# Tuning a nanobody against molybdopterin adenylyltransferase

The target was molybdopterin adenylyltransferase from Betaproteobacteria.

Target sequence: MTTPTPNQANAQANAQANEQAPKQANEHAQRQPRKHPDEIVIGLVSISDRAATGVYEDKGIPALQEWLGAALSSPWQVVTRLIQDDAPTISATLIELVDEVGCDLVLTTGGTGPARRDVTPEATLAVATKDMPGFGEQMRQISLNFVPTAILSRQVAVIRETAAHAALIINLPGQPKSIKETLEGLREADPGGTVKVPGIFAAVPYCIDLIGGPYVETNAEVVKAFRPKSAQRAPRPA

Starting nanobody, numbered sequentially: EVQLVESGGGLVQAGGSLRLSCVASGITLDNRVLAWYRQPPGNERDWVATIYKELLMYADSVKGRFTVSRDNAKNTLYLQMNSLEPEDTATYYCWDVRENIWGQGTLVTVSS

Structure prediction before any mutation:
Amino acid sequence: MTTPTPNQANAQANAQANEQAPKQANEHAQRQPRKHPDEIVIGLVSISDRAATGVYEDKGIPALQEWLGAALSSPWQVVTRLIQDDAPTISATLIELVDEVGCDLVLTTGGTGPARRDVTPEATLAVATKDMPGFGEQMRQISLNFVPTAILSRQVAVIRETAAHAALIINLPGQPKSIKETLEGLREADPGGTVKVPGIFAAVPYCIDLIGGPYVETNAEVVKAFRPKSAQRAPRPA
Amino acid sequence: EVQLVESGGGLVQAGGSLRLSCVASGITLDNRVLAWYRQPPGNERDWVATIYKELLMYADSVKGRFTVSRDNAKNTLYLQMNSLEPEDTATYYCWDVRENIWGQGTLVTVSS
Repeated sequence: MTTPTPNQANAQANAQANEQAPKQANEHAQRQPRKHPDEIVIGLVSISDRAATGVYEDKGIPALQEWLGAALSSPWQVVTRLIQDDAPTISATLIELVDEVGCDLVLTTGGTGPARRDVTPEATLAVATKDMPGFGEQMRQISLNFVPTAILSRQVAVIRETAAHAALIINLPGQPKSIKETLEGLREADPGGTVKVPGIFAAVPYCIDLIGGPYVETNAEVVKAFRPKSAQRAPRPA
Repeated sequence: EVQLVESGGGLVQAGGSLRLSCVASGITLDNRVLAWYRQPPGNERDWVATIYKELLMYADSVKGRFTVSRDNAKNTLYLQMNSLEPEDTATYYCWDVRENIWGQGTLVTVSS
């Protein structure tokens, strides 16, 4: 890898000098080729002092892996981390997952409330190149259907982009049952069962497209990914 | 099998120095997030320092006194502790974030 100066300890976005890479087929960051062009690499980060030290069994990562297995119909793999609620460790972990491991998407759980040790949003913003405020707004809108205290949650989403790669990083709610609701959204009970409140994962595949990542497909019975007509890929040949 | 083994702890007078070592087996330490934590007697485990490549981060309570480093040839993470104070008394642990593996710990006692 390189010797670049990380920006974690200073709570400052990592300002990287762009590095020119060999030409690639996309217009975005110069990504490394994948064996399967559609394969998404997903980082799952559980942030919990008690789980990381073995006091409690982490339930966040297993819930995410189960949901992803049901939701994704294109190739995927996961890389997991279980860490304590320390902002420098969180930021360093996010950088490693994006810059070294090459994750296209990183999903975190834990550390998004108002308590003293809830620092995941700050650690996430410290490594960002762009804020993506709509994800946090939508997650709180979904949760408000269940509890008025949803406004206490401080989840953010960001893009981290370097000369070689780009990734979407999303803080998810800390509770496992809330993870599914957040990702899938809520459906009306009315005739037709239409989507009442869209889940955030409906927007994730297209966001990954826009930052130069793989073409992710989903099982529409779990969550239907939205793309405008011009961004839809032709049906795959048999 | 991934293992981390700390050593170098002991009894030291206030103002003194110690260097802790954490030897890894089953992994190589380059390009990993590694950390030192400490657990004072009767207290929770506290973050001390994190290293990732050239990124070095320290808790405010140890900044300027402690230095984290690694030696990739010896597969060893170090914590140099200078100007030790009685408040630094704790069991010190190294931690590999990727595998979520902790060492067994090494006790540092700083007497006044």

Nothing here was measured at the bench; every structure and outcome was a computed prediction.

## Step 1: Thr28Ser, Asn31Gly, Leu34Asn

The CDR1 mutations Thr28Ser, Asn31Gly and Leu34Asn left predicted affinity essentially unchanged. Binder Asn31 had packed against and hydrogen-bonded to target Glu100, whereas glycine only grazed target Glu96 and Glu100. Neither of the other positions made a lasting contact. The hydrogen bond may have been dispensable, although the pose also shifted. The starting design remained the parent, the best design so far.

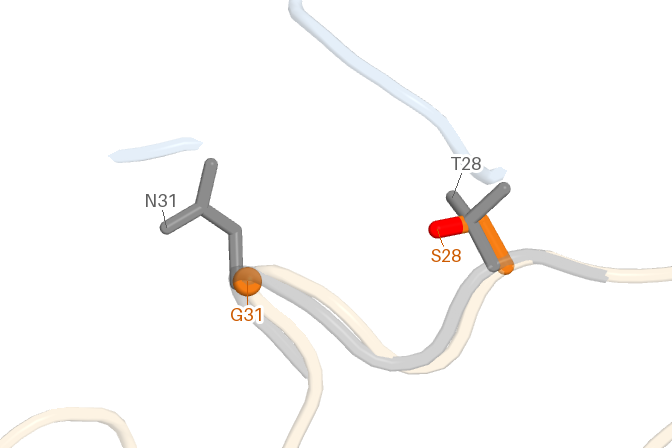
Asn31Gly and Thr28Ser, with old side chains in gray and new ones in orange; target residues, blue in close-ups, were too distant to draw here. Throughout, dashed lines are the polar contacts of just the one model drawn; the description keeps to bonds found in a majority of the models.

## Step 2: Tyr52Phe, Glu54Asp, Glu99Asp

With Tyr52Phe, Glu54Asp and Glu99Asp, predicted affinity increased greatly, and the variant became the parent. In CDR2, Phe52 lay against target Ile95 and Glu96, as tyrosine had, while binder positions 54 and 99 had no regular partner before or after.

The nanobody settled differently, however. Its Trp95 reached target Gln84, its Val97 met target Thr89, and its Asn100 hydrogen-bonded to the backbone of target Ala52. Meanwhile, its Thr50 lost a hydrogen bond to target Thr89, and its Arg98 lost a salt bridge to target Glu96. This rearrangement may explain the gain, but no single mutation could be credited.

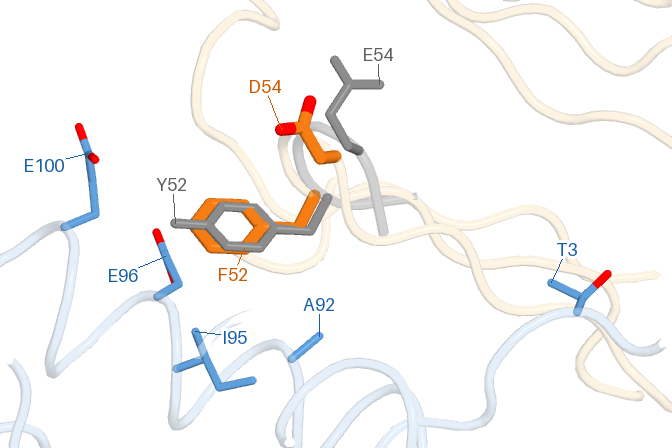
Tyr52Phe and Glu54Asp, with target Ala92, Ile95, Glu96 and Glu100.

## Step 3: Thr50Lys, Leu55Met, Arg98Tyr

Thr50Lys, Leu55Met and Arg98Tyr were strongly disfavored by the calculation and were dropped. In the parent, Thr50 brushed target Thr89 and Ala92, Leu55 rested on that same alanine, and Arg98 lay against target Arg81. The variant could not be placed reliably, so its contacts were unknown. A long, charged lysine may have fitted poorly so near the target's helix.

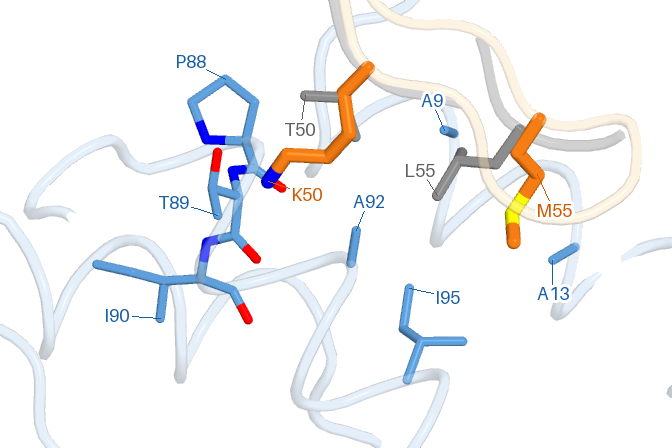
Leu55Met and Thr50Lys, with target Pro88, Thr89, Ala92 and Ile95.

## Step 4: Leu55His, Arg98Gly, Asn100Leu

Leu55His, Arg98Gly and Asn100Leu were expected to reduce affinity sharply, so the parent stayed. No dependable pose emerged. Leucine lacks the amide of binder Asn100, the residue that had hydrogen-bonded to target Ala52, and glycine might have loosened CDR3. The histidine could also have disturbed packing at target Ala92.

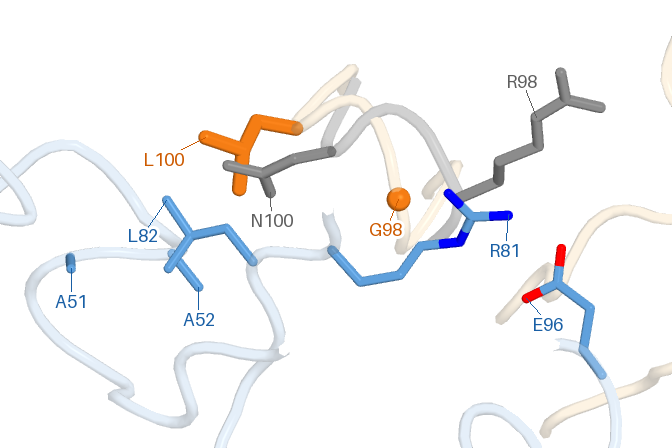
Asn100Leu and Arg98Gly, with target Ala52, Arg81, Leu82 and Glu96.

## Step 5: Val97Phe

Val97Phe alone made the modelled interface deteriorate severely and was discarded. This CDR3 valine had nestled against target Ile83 and Thr89; with phenylalanine, the nanobody's position became uncertain. The ring was probably too large for that space.

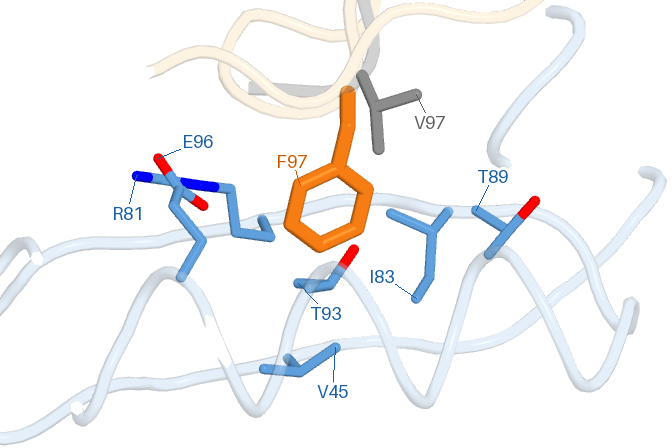
Val97Phe, with target Arg81, Ile83, Thr89 and Thr93.

## Step 6: Val33Met, Trp95Gln

The pair Val33Met and Trp95Gln was expected to hurt considerably and was not kept. Binder Val33 had touched target Ala92 and Glu96, while binder Trp95 covered target Ile83, Gln84 and Thr89. The variant had no convincing pose. Losing the broad indole ring, crowding the helix with methionine, or both could have been responsible.

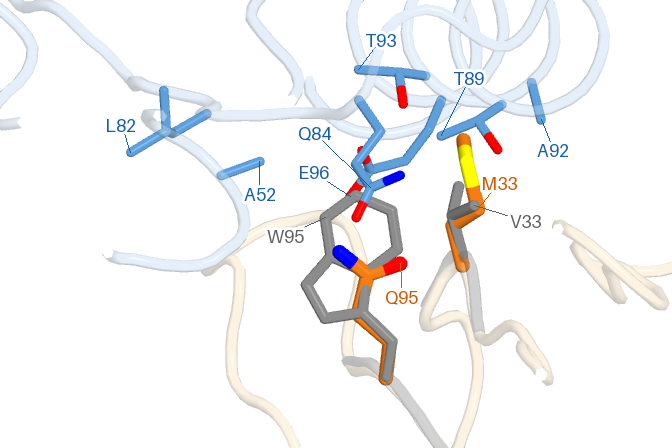
Val33Met and Trp95Gln, with target Gln84, Thr89, Ala92 and Glu96.

## Step 7: Thr28Ile, Arg98Asn

Thr28Ile and Arg98Asn were expected to enhance affinity, and both entered the parent. In CDR3, Arg98 had held a positive charge beside the equally positive target Arg81. Asparagine kept the packing there and added a hydrogen bond to target Glu96. Trading repulsion for a polar bond was the likeliest benefit, since binder position 28 had no consistent contact in either form, though the two mutations were not tested separately.

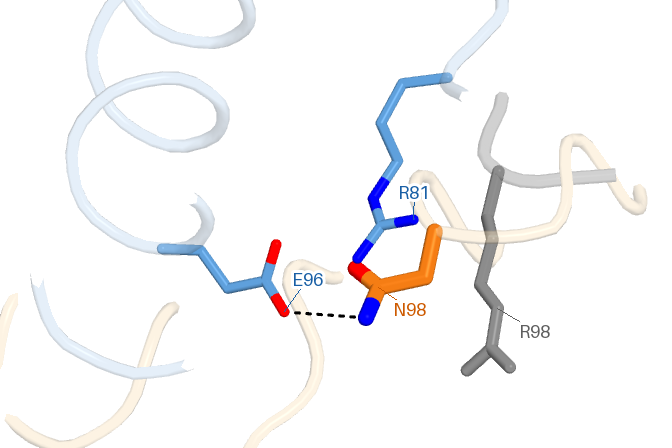
Arg98Asn, with target Arg81 and Glu96.

## Step 8: Asp30Ser, Met57Trp, Ala59Val

After Asp30Ser, Met57Trp and Ala59Val, the modelled interface improved, and all three were carried forward. Met57 in CDR2 had reached only target Pro88, but tryptophan spread across Pro88, Ala92 and Ile95. As the pose adjusted, binder Leu55 moved from target Ala92 to Ile95.

These target residues form a nonpolar stripe on successive helical turns, a natural seat for a large ring. That plausibly drove the gain, although indirect effects from binder positions 30 and 59, which lacked stable contacts, remained possible.

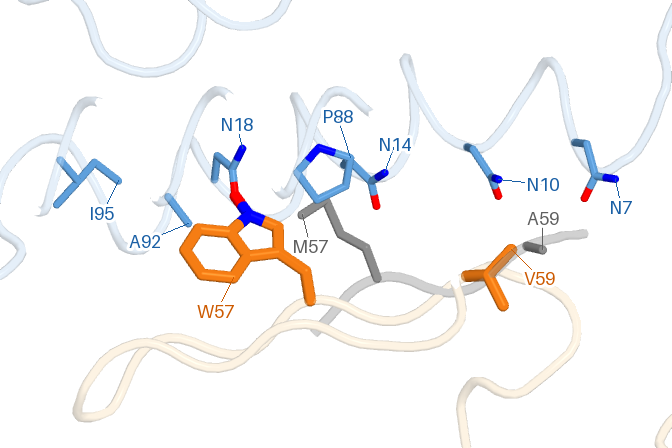
Met57Trp and Ala59Val, with target residues including Pro88, Ala92 and Ile95.

## Step 9: Tyr58Phe

Tyr58Phe was neutral in the calculation, and the parent kept its tyrosine. This CDR2 residue had only skimmed target Asn14, and phenylalanine found no regular partner. A shift in pose restored the hydrogen bond from binder Thr50 to target Thr89, without evident benefit. The tyrosine hydroxyl seemed to matter little.

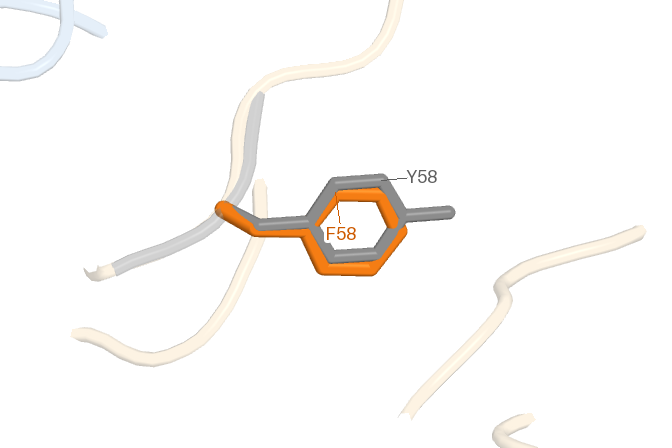
Tyr58Phe, with no target residue near enough to draw.

## Step 10: Thr50Ile

Thr50Ile was favored by the calculation and joined the parent. Threonine had made only glancing contact with target Pro88, Thr89 and Ala92, whereas isoleucine packed against the first two. The larger, nonpolar side chain probably filled a gap beneath CDR2. The gain came despite a shift that brought framework Asp46 near the like-charged target Asp86 and loosened binder Val97 from target Thr89.

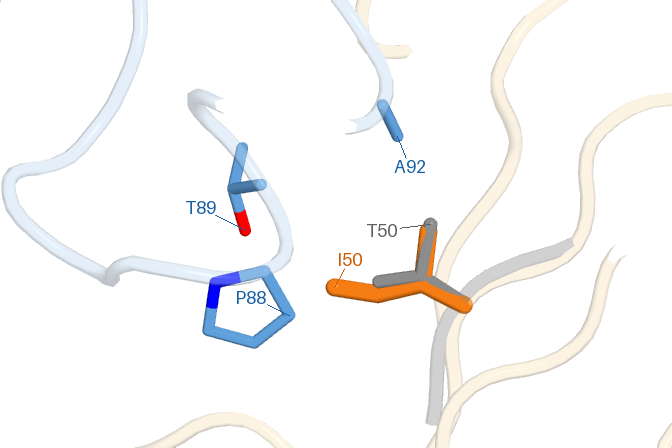
Thr50Ile, with target Pro88, Thr89 and Ala92.

## Step 11: Tyr58His, Asn98Val, Asn100Arg

With Tyr58His, Asn98Val and Asn100Arg, predicted affinity decreased steeply, and the parent stood. Binder Val98 still touched target Arg81 but lost the hydrogen bond to Glu96. Binder Arg100 leaned on target Leu82, giving up the backbone bond to Ala52. The histidine lost only a faint contact with target Asn10.

In the altered pose, binder Tyr37 and Phe52 also stopped packing against target Asp86 and Glu100, respectively. The missing CDR3 hydrogen bonds were a plausible cause of the decline.

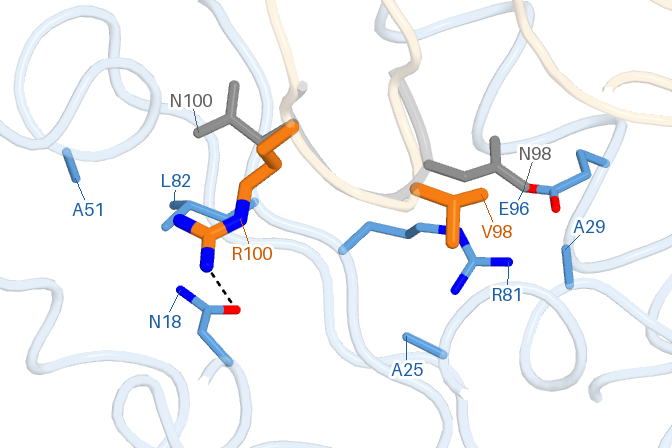
Asn100Arg and Asn98Val, with target Arg81, Leu82 and Glu96.

## Step 12: Lys53Thr, Tyr58His, Val97Tyr

Lys53Thr, Tyr58His and Val97Tyr were heavily disfavored by the calculation and were set aside. The pose was too uncertain to interpret. Threonine could not have preserved the salt bridge from binder Lys53 to target Glu100. Binder Val97 had by now touched the target only lightly, yet an aromatic replacement again accompanied a large loss, echoing step 5.

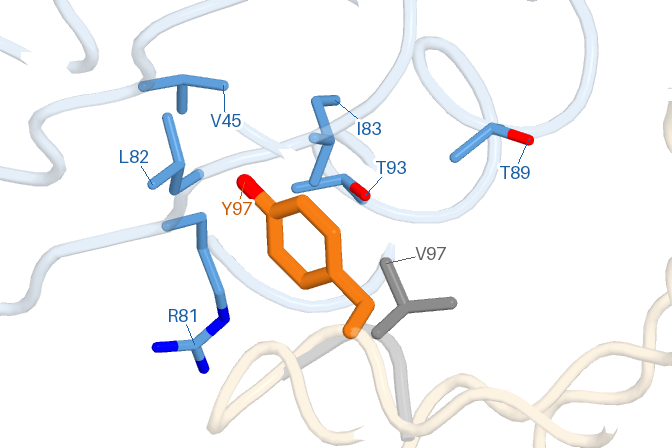
Val97Tyr, with target Arg81, Ile83, Thr89 and Thr93.

## Step 13: Ile50Val, Phe52Pro, Lys53Gly

Under Ile50Val, Phe52Pro and Lys53Gly, the modelled interface deteriorated badly, and none was retained. Valine kept target Pro88 but lost Thr89. Proline touched target Ala92 in place of Ile95, Glu96 and Glu100, and glycine erased the salt bridge. The nanobody moved, its Trp57 gaining target Ser91 and its Asn31 leaving target Glu100. Shrinking these CDR2 side chains together apparently stripped away much of the contact with the helix.

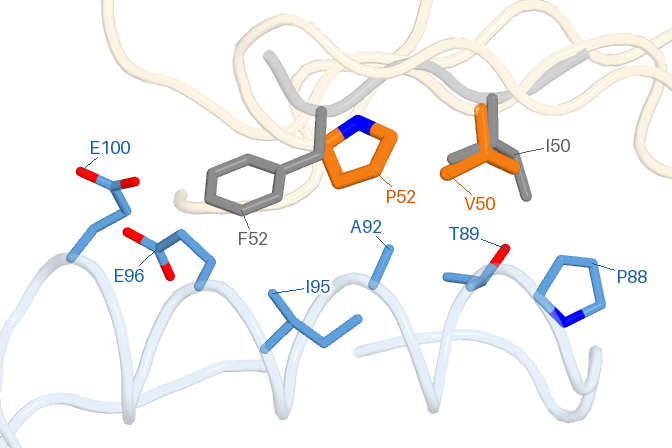
Ile50Val and Phe52Pro, with target Pro88, Thr89, Ala92, Ile95, Glu96 and Glu100.

## Step 14: Asn100Gln

Asn100Gln was expected to reduce affinity, so the parent kept asparagine. Longer by one methylene, glutamine moved both its packing and its backbone hydrogen bond from target Ala52 to Leu82. The pose shifted, bringing binder Trp57 onto target Gln16 and binder Val97 onto target Thr89, but this did not compensate. The amide's reach appeared to matter.

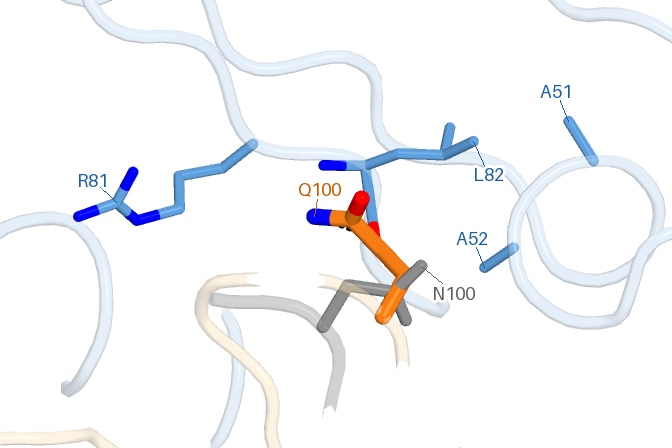
Asn100Gln, with target Ala51, Ala52, Arg81 and Leu82.

## The final design and what the target wants

The best design came from step 10, with predicted affinity far above the start. It carried Thr28Ile, Asp30Ser, Thr50Ile, Tyr52Phe, Glu54Asp, Met57Trp, Ala59Val, Arg98Asn and Glu99Asp.

Final sequence: EVQLVESGGGLVQAGGSLRLSCVASGIILSNRVLAWYRQPPGNERDWVAIIFKDLLWYVDSVKGRFTVSRDNAKNTLYLQMNSLEPEDTATYYCWDVNDNIWGQGTLVTVSS

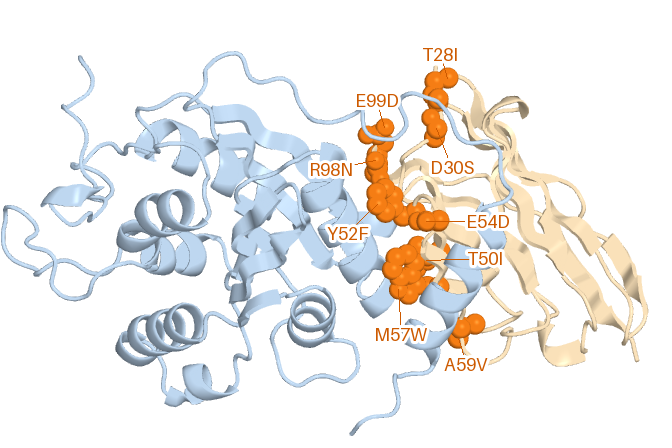
The final complex, with the target in pale blue, the binder in pale orange and mutated side chains as orange spheres.

In this confidently modelled interface, the predictions favored a largely nonpolar CDR2 along the target's helix: Ile50 on target Pro88 and Thr89, Trp57 over the nonpolar stripe, and Phe52 against target Ile95, Glu96 and Glu100. Binder Lys53 supplied a positive partner for that last glutamate. The binder's aromatic Tyr37, Trp47, Trp95 and Trp102, present from the start, covered the target's stretch from Ile83 to Thr89.

In CDR3, the predictions favored short, neutral amides: Asn98 bonding to target Glu96 beside Arg81, and Asn100 reaching the backbone of target Ala52. They disfavored aromatic bulk at binder position 97 and a longer side chain at 100. Less certainly, because those mutations came in groups, they argued against a positive charge at binder position 50 or 98 and against giving up Phe52, Lys53 or Trp95.